# Tuning a minibinder against a ureidoglycine aminohydrolase cupin

Target sequence: MSNIVRIDTKAELPADPDAPGEYCVTPFFGENEKFFAGIWSADPHSQDFDEYPMDEVCVVLAGKITLTEPGKSPEVFTTGDVFGIKRGTPVNWTQDPGTRKIFVILES

Starting binder sequence: SVEKVARNLGFTQLYPFIRRIVRRIGREAGFSEEEIEEVLSDREAVARAYLVFRSLEDPREAIIEVIRAFLEARRRQ

The predicted pose of the binder on its target:
Amino acid sequence: MSNIVRIDTKAELPADPDAPGEYCVTPFFGENEKFFAGIWSADPHSQDFDEYPMDEVCVVLAGKITLTEPGKSPEVFTTGDVFGIKRGTPVNWTQDPGTRKIFVILES
Amino acid sequence: SVEKVARNLGFTQLYPFIRRIVRRIGREAGFSEEEIEEVLSDREAVARAYLVFRSLEDPREAIIEVIRAFLEARRRQ
Repeated sequence: MSNIVRIDTKAELPADPDAPGEYCVTPFFGENEKFFAGIWSADPHSQDFDEYPMDEVCVVLAGKITLTEPGKSPEVFTTGDVFGIKRGTPVNWTQDPGTRKIFVILES
Repeated sequence: SVEKVARNLGFTQLYPFIRRIVRRIGREAGFSEEEIEEVLSDREAVARAYLVFRSLEDPREAIIEVIRAFLEARRRQ
């Protein structure tokens, strides 16, 4: 495998039997396996995190992601928007049908 | 809790990550590819592996124990 990895934003995203409702390719893992990136989509959902599990940057390619911290106004992200979430953040994640994103994650 | 960690694995792109970690550690510890795939096919075992990974500074031995305990339980069935 080459050390330079293309991440195809138009990739077909296979379903994962172990993660129902998620569709994902993760073509890049860094030398530090805790640093990885790919393309993700999922069925529409709303999920509360007491502590977001990792540092993550997302680039929204399609759809809408709404992030709401406790006691704060919702933040809405659509096509072309970029956002980051710090590990440990209490947050609600809500997304519409047809949402697709680039993700870049540092797991601790 | 294990239940909270298992929920946090959903919709977070962490399954490919933790599967990669379990494969690497399992191979280094001498488990066969078949044994590793058995562990990876069980969501609870994967969630336990992720829990120890994020809870410990050096999770290697704890992940080996997750693999070993799972396989021992399988042999008794």

The target is an (S)-ureidoglycine aminohydrolase cupin domain-containing protein from Actinomycetota, or possibly one domain of it, and the binder is a helical protein of 77 residues. All structures and binding effects described here are predicted by computation rather than measured in a laboratory.

At the site, the target's strands present the hydrophobic residues F36, W40, F49, F103 and I105, alongside the charged E56 and K101. Its loops add many acidic side chains, including D16, D18, E33, D50 and E107. The starting binder meets this surface mainly through helix 1, the following loop, helix 2 and helix 4. Each round modifies the best design so far, called the parent sequence, and is judged against it.

## Round 1: N8D

N8D, in binder helix 1, leaves predicted binding about the same. The asparagine only grazes target Q47, F49, E51 and P53, and the aspartate only grazes F49 and P53. Such light contact probably explains why the added charge matters little. The change is not kept.

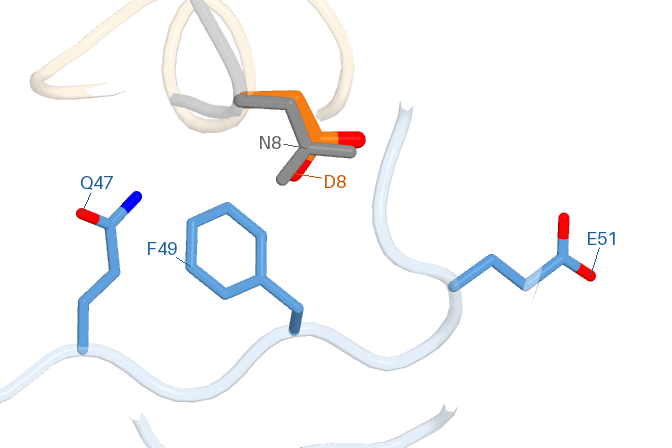
N8D near target Q47, F49 and E51, with the old side chain in gray, the new one in orange and target residues in blue. The close-ups each come from a single predicted structure, whose polar contacts are dashed; the text goes by what most predictions agree on, which may be fewer bonds.

## Round 2: T12N

With T12N, in the loop after helix 1, the design is predicted to bind worse. Threonine rests against target F49 and P53, whereas the variant cannot be placed on the target with confidence, so its contacts are unknown. Threonine's branched, partly nonpolar side chain may suit these rings better than an amide does. T12 stays.

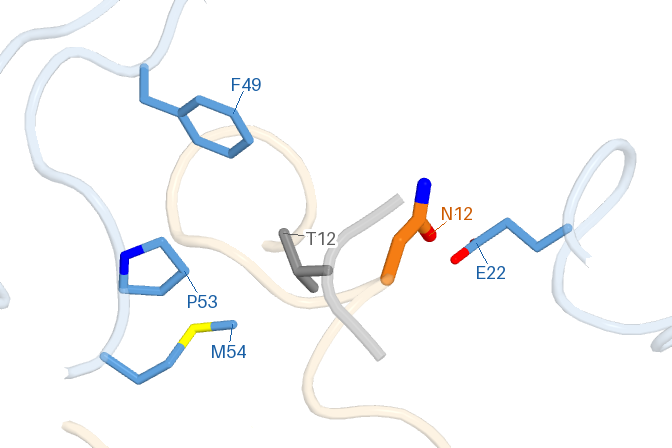
T12N, with the variant overlaid on the parent's pose, beside target E22, F49, P53 and M54.

## Round 3: Q13P

Q13P, at the start of helix 2, improves the modelled interface. Glutamine lies against target W40, F103 and I105 and hydrogen-bonds to K101. Proline gives up that bond but keeps the hydrophobic contacts. Nearby, binder P16 now meets target C24 and binder T12 gains a backbone hydrogen bond to target E22, although some packing is lost, including that of binder F11 against target W40.

A compact nonpolar ring plausibly fits this patch without the cost of burying an amide, and proline is well tolerated at the start of a helix. Q13P enters the parent sequence.

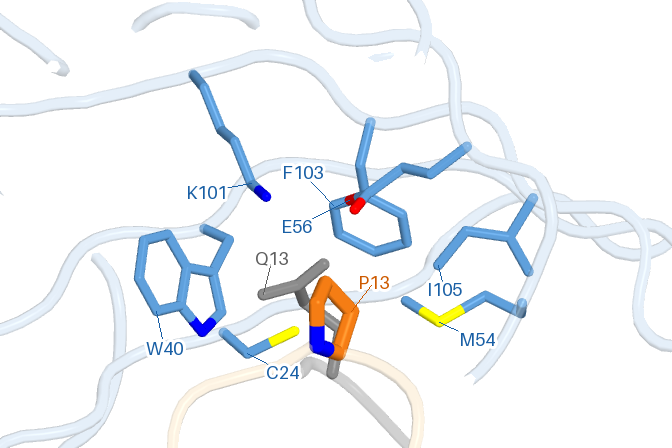
Q13P among target W40, K101, F103 and I105.

## Round 4: G10N and E37L

When G10N in the loop is combined with E37L in helix 3, the modelled interaction gets stronger. Binder position 10 makes a backbone hydrogen bond to target Q47 both before and after. Binder E37 sits near the like charge of target D18, while leucine makes no lasting contact with the target. Binder N8 and I21 gain packing against target P53 and E33, respectively, and the bond from binder T12 to target E22 disappears.

Relief of charge repulsion is a reasonable explanation, as is a less flexible loop, but neither change is tested alone. Both are carried forward.

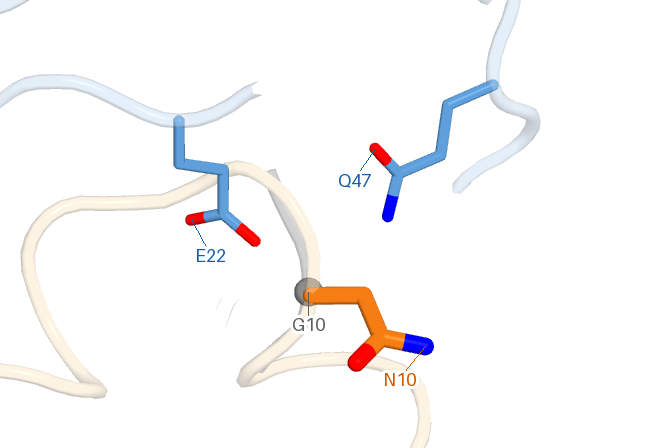
G10N beside target E22 and Q47.

## Round 5: Y50F

Y50F, in helix 4, has no clear effect on predicted binding. Removing the hydroxyl eliminates a hydrogen bond to target E107, but the ring still lies against that residue. The bond seems to offer little net benefit, perhaps because water can replace it. The parent sequence retains Y50.

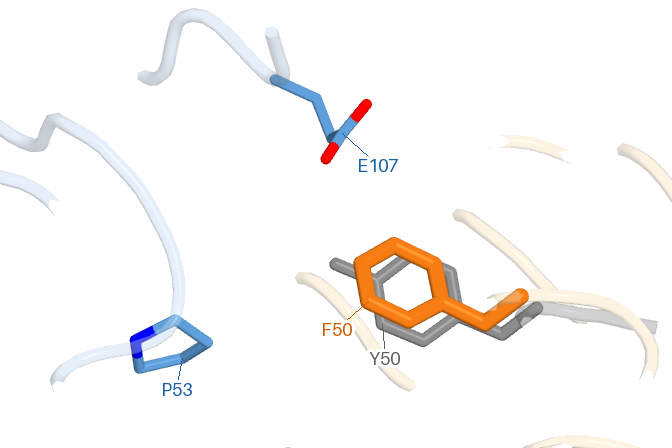
Y50F beside target P53 and E107.

## Round 6: F17H

F17H, in helix 2, is predicted to strengthen binding. Phenylalanine contacts target F29, F36 and E107. Histidine keeps only the F36 contact, but adds a hydrogen bond to the backbone of target E33. Elsewhere, binder K4 gains a salt bridge to target D50, and binder F11 returns to target W40.

Histidine offers both a flat ring and polar nitrogens, which may suit this boundary between an aromatic surface and an acidic loop. F17H joins Q13P, G10N and E37L in the parent sequence.

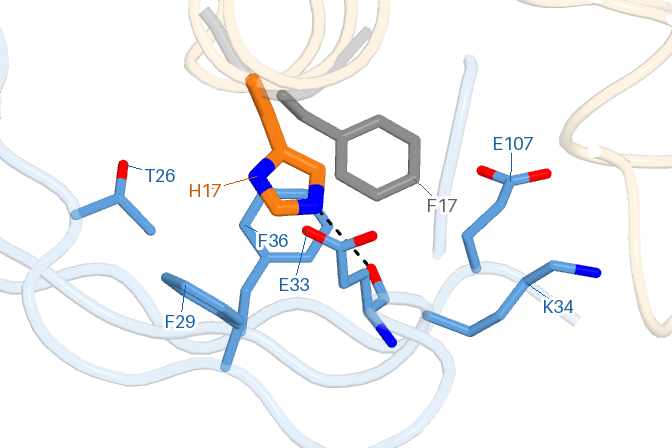
F17H among target F29, E33, F36 and E107.

## Round 7: K4R

After K4R, in helix 1, the modelled interaction is about as strong as before. Lysine and arginine both form salt bridges with target D50 and E51. Arginine adds packing against E51, but either positive side chain appears to serve. K4 is retained.

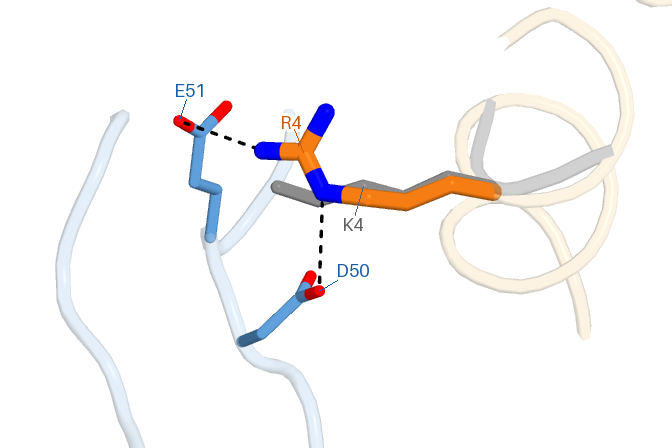
K4R beside target D50 and E51.

## Round 8: P13N

With P13N, at the start of helix 2, the modelled interface deteriorates sharply. Like proline, asparagine touches target W40, F103 and I105, and it adds a hydrogen bond to target E56. Farther away, binder R43 loses its bond to the backbone of target D18. The new bond probably cannot repay the cost of stripping water from an amide in hydrophobic surroundings. P13 stays.

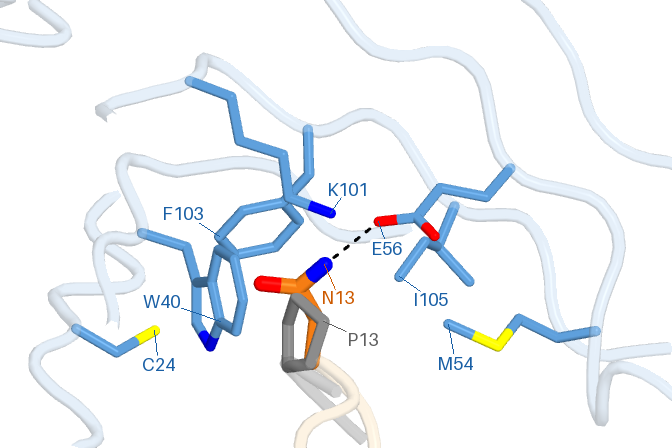
P13N among target W40, E56, F103 and I105.

## Round 9: R7P and R24K

R7P in helix 1 and R24K in helix 2 are together predicted to weaken binding greatly. Binder R7 makes a backbone hydrogen bond to target Q47, whereas proline has no stable contact. At position 24, lysine preserves the salt bridge to target E33 and adds packing against F29 and E33. The binder shifts, and its F11 loses packing against target E22 and W40.

Proline within a helix tends to disrupt it, making R7P the likelier cause, although the pairing leaves this unproven. Neither change is kept.

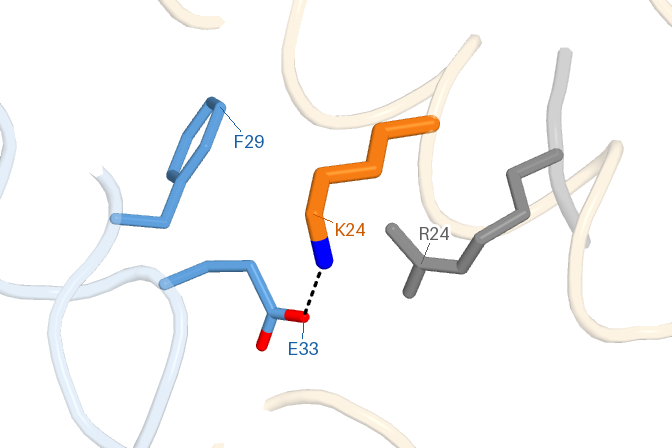
R24K beside target F29 and E33.

## Round 10: P13A and Y50F

Pairing P13A in helix 2 with Y50F in helix 4 leaves predicted binding essentially level. Of proline's partners, target W40, F103 and I105, alanine reaches only F103. Binder F50 stays against target E107 but lacks tyrosine's hydrogen bonds to it and to the backbone of target P53. Since Y50F alone is neutral in an earlier parent, position 13 appears to tolerate another small nonpolar residue. The parent sequence stands.

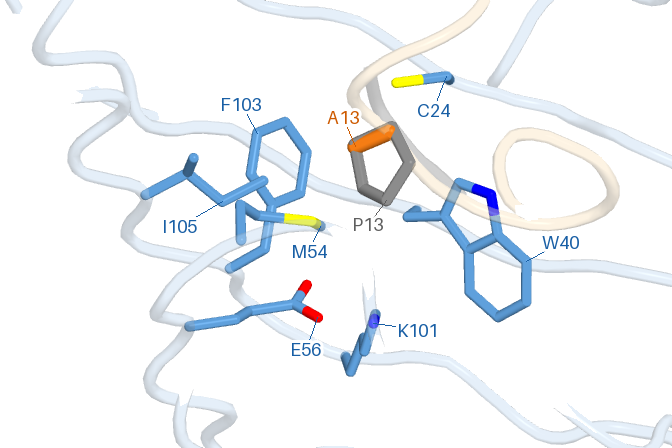
P13A among target W40, F103 and I105.

## Round 11: L14S and Y50F

A design with L14S in helix 2 and Y50F in helix 4 is predicted to bind about as well as the parent sequence. Leucine's packing against target F36, P53 and M54 gives way to a serine hydrogen bond with target E107. Binder position 50 loses its hydrogen bonds, but F50 and binder L9 both settle against target P53. These new contacts may offset the losses. Neither change is adopted.

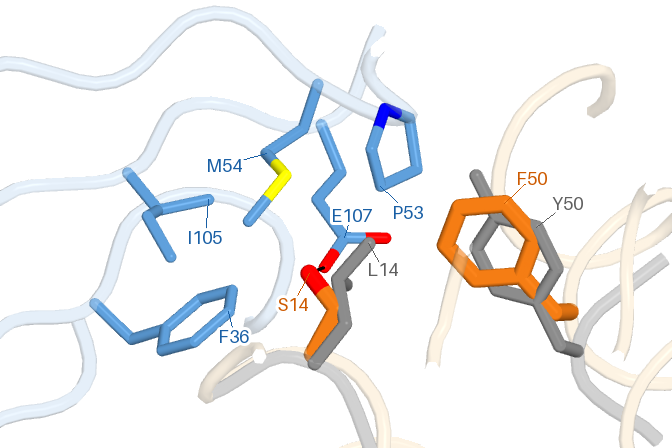
L14S and Y50F near target F36, P53, M54 and E107.

## Round 12: S41G

S41G, in helix 3, makes little difference to the modelled interaction. Serine and glycine each only brush target D18, so there is apparently little to gain or lose at this edge of the interface. S41 remains.

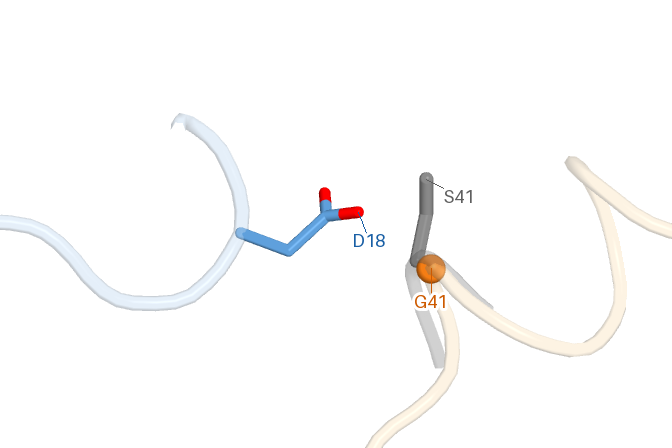
S41G near target D18.

## Round 13: K4R and T12A

Combining K4R in helix 1 with T12A in the loop makes the modelled interaction much weaker. Threonine's contact with target F49 is lost, and alanine instead lies against target E22, with backbone hydrogen bonds to E22 and W40. Binder R7 and N10 lose their bonds to target Q47, and position 4 no longer pairs with target D50 or E51.

K4R alone is neutral in this parent, which points to T12A or to the combination. Threonine may hold the loop so that helix 1 can reach the target. Both changes are dropped.

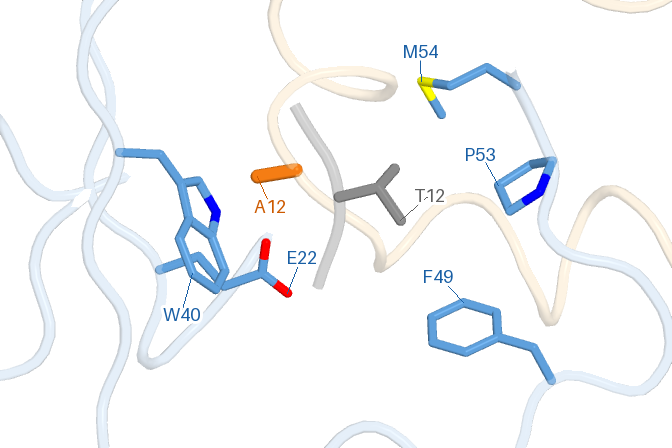
T12A among target E22, W40, F49 and P53.

## Round 14: P13M and R43H

With P13M in helix 2 and R43H in helix 4, the design is predicted to bind far worse. Methionine keeps contact with target W40 and F103 but trades I105 for C24, and neighbouring binder L14 leaves target F36. Histidine only skims target D18, losing arginine's hydrogen bond to its backbone. Crowding by methionine, the lost bond or both could be responsible. The parent sequence is unchanged.

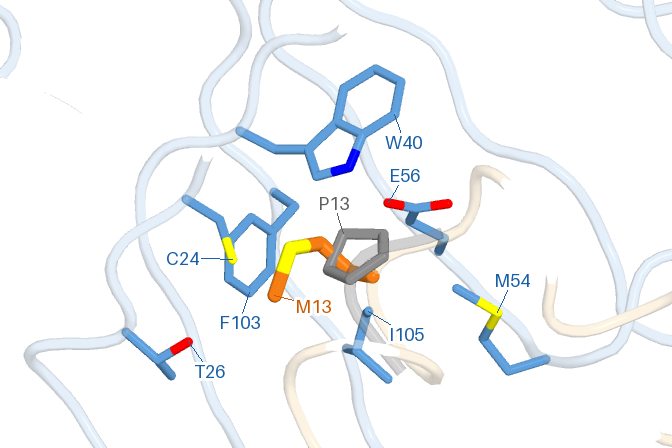
P13M among target C24, W40, F103 and I105.

## Round 15: P13Q

P13Q restores the starting residue in helix 2, and the modelled interface deteriorates greatly. Glutamine retains the contacts with target W40, F103 and I105 and hydrogen-bonds to target E56, as asparagine does. The contacts alone do not explain the drop, but both amides fare poorly, supporting the inference that this patch prefers a compact nonpolar residue. P13 is kept.

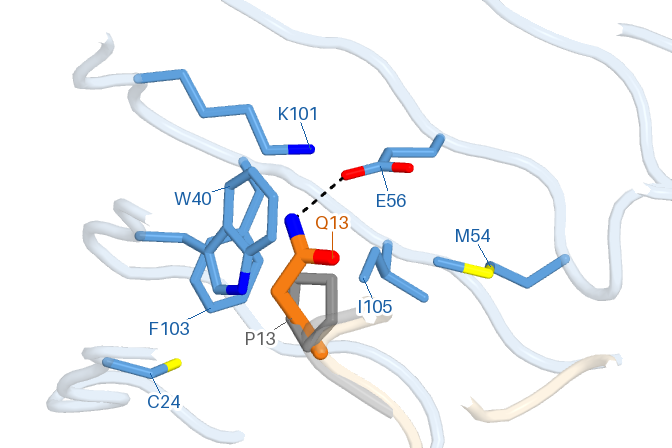
P13Q among target W40, E56, F103 and I105.

## Round 16: F53D

F53D, in helix 4, neither strengthens nor weakens predicted binding appreciably. Phenylalanine lies against target E33, K34 and E107 and makes a backbone hydrogen bond to K34. Aspartate keeps that bond and adds a salt bridge to K34, but brings its negative charge close to E107, which loses its hydrogen bond with binder Y50. The gains and losses may cancel. Binder F53 stays.

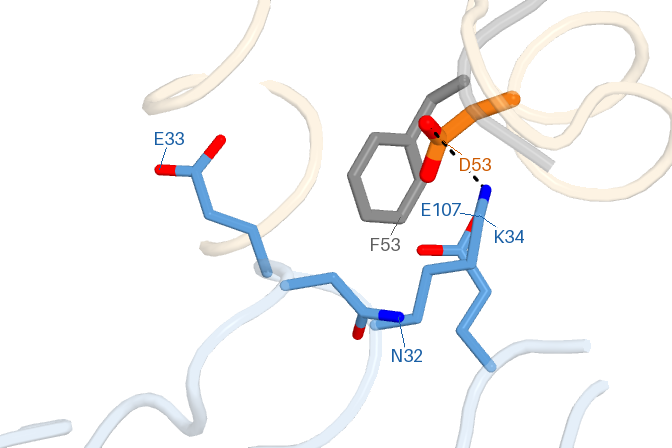
F53D beside target N32, E33, K34 and E107.

## Round 17: P13F and R24H

P13F and R24H, both in helix 2, are predicted to weaken binding severely. In the parent sequence, P13 sits against target W40, F103 and I105, and R24 forms a salt bridge with target E33. The variant has no reliable placement from which to read contacts. Phenylalanine may be too bulky, and mostly uncharged histidine is a poor salt-bridge partner, but the effects cannot be separated. Neither change is kept.

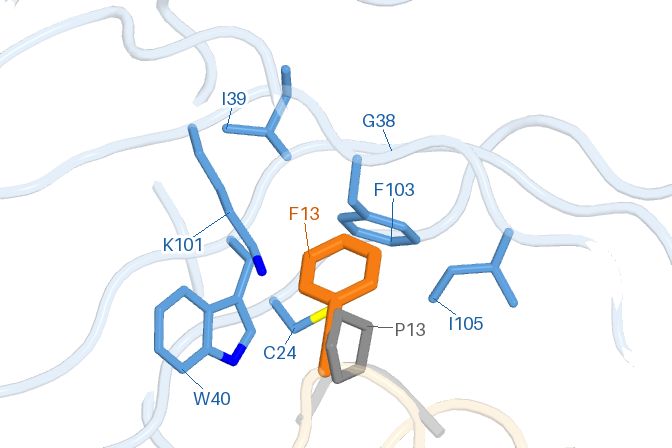
P13F, with the variant overlaid on the parent's pose, among target W40, K101, F103 and I105.

## The design with G10N, Q13P, F17H and E37L

The best design overall carries G10N, Q13P, F17H and E37L. It is predicted to bind far better than the starting design, and its interface is modelled with confidence.

Final binder sequence: SVEKVARNLNFTPLYPHIRRIVRRIGREAGFSEEEILEVLSDREAVARAYLVFRSLEDPREAIIEVIRAFLEARRRQ

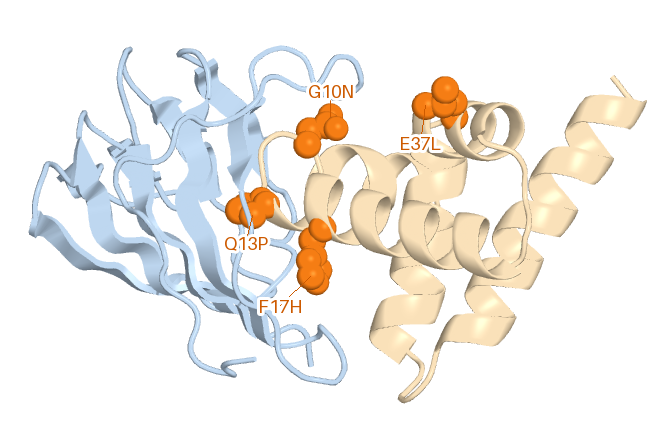
The whole final complex, with the target in pale blue, the binder in pale orange and the side chains that differ from the start as orange spheres.

## What this target wants from a binder

The predictions favor an interface built around the binder's first loop and the start of helix 2. Position 13 calls for a small nonpolar residue facing target W40, F103 and I105, with proline favored and alanine apparently tolerated. Threonine is preferred at position 12, against target F49. Binder F11, though never varied, supplies broad aromatic contact around target W40, A42 and H45. At position 17, the models prefer histidine, which both touches target F36 and hydrogen-bonds to the backbone of target E33.

Around this centre, the favored design keeps backbone hydrogen bonds from binder R7 and N10 to target Q47. It also meets the acidic loops with positive side chains: binder K4 (or arginine) faces target D50 and E51, binder R19 faces target D16 and D18, and binder R24 faces target E33. Asparagine at binder position 10 and an uncharged leucine at 37 are favored as a pair, while binder positions 8, 14, 41, 50 and 53 tolerate the changes tried.

The predictions argue against amides at binder positions 12 and 13. Less certainly, because the evidence comes from paired changes, they also disfavor alanine at 12, bulky residues at 13 and proline within helix 1.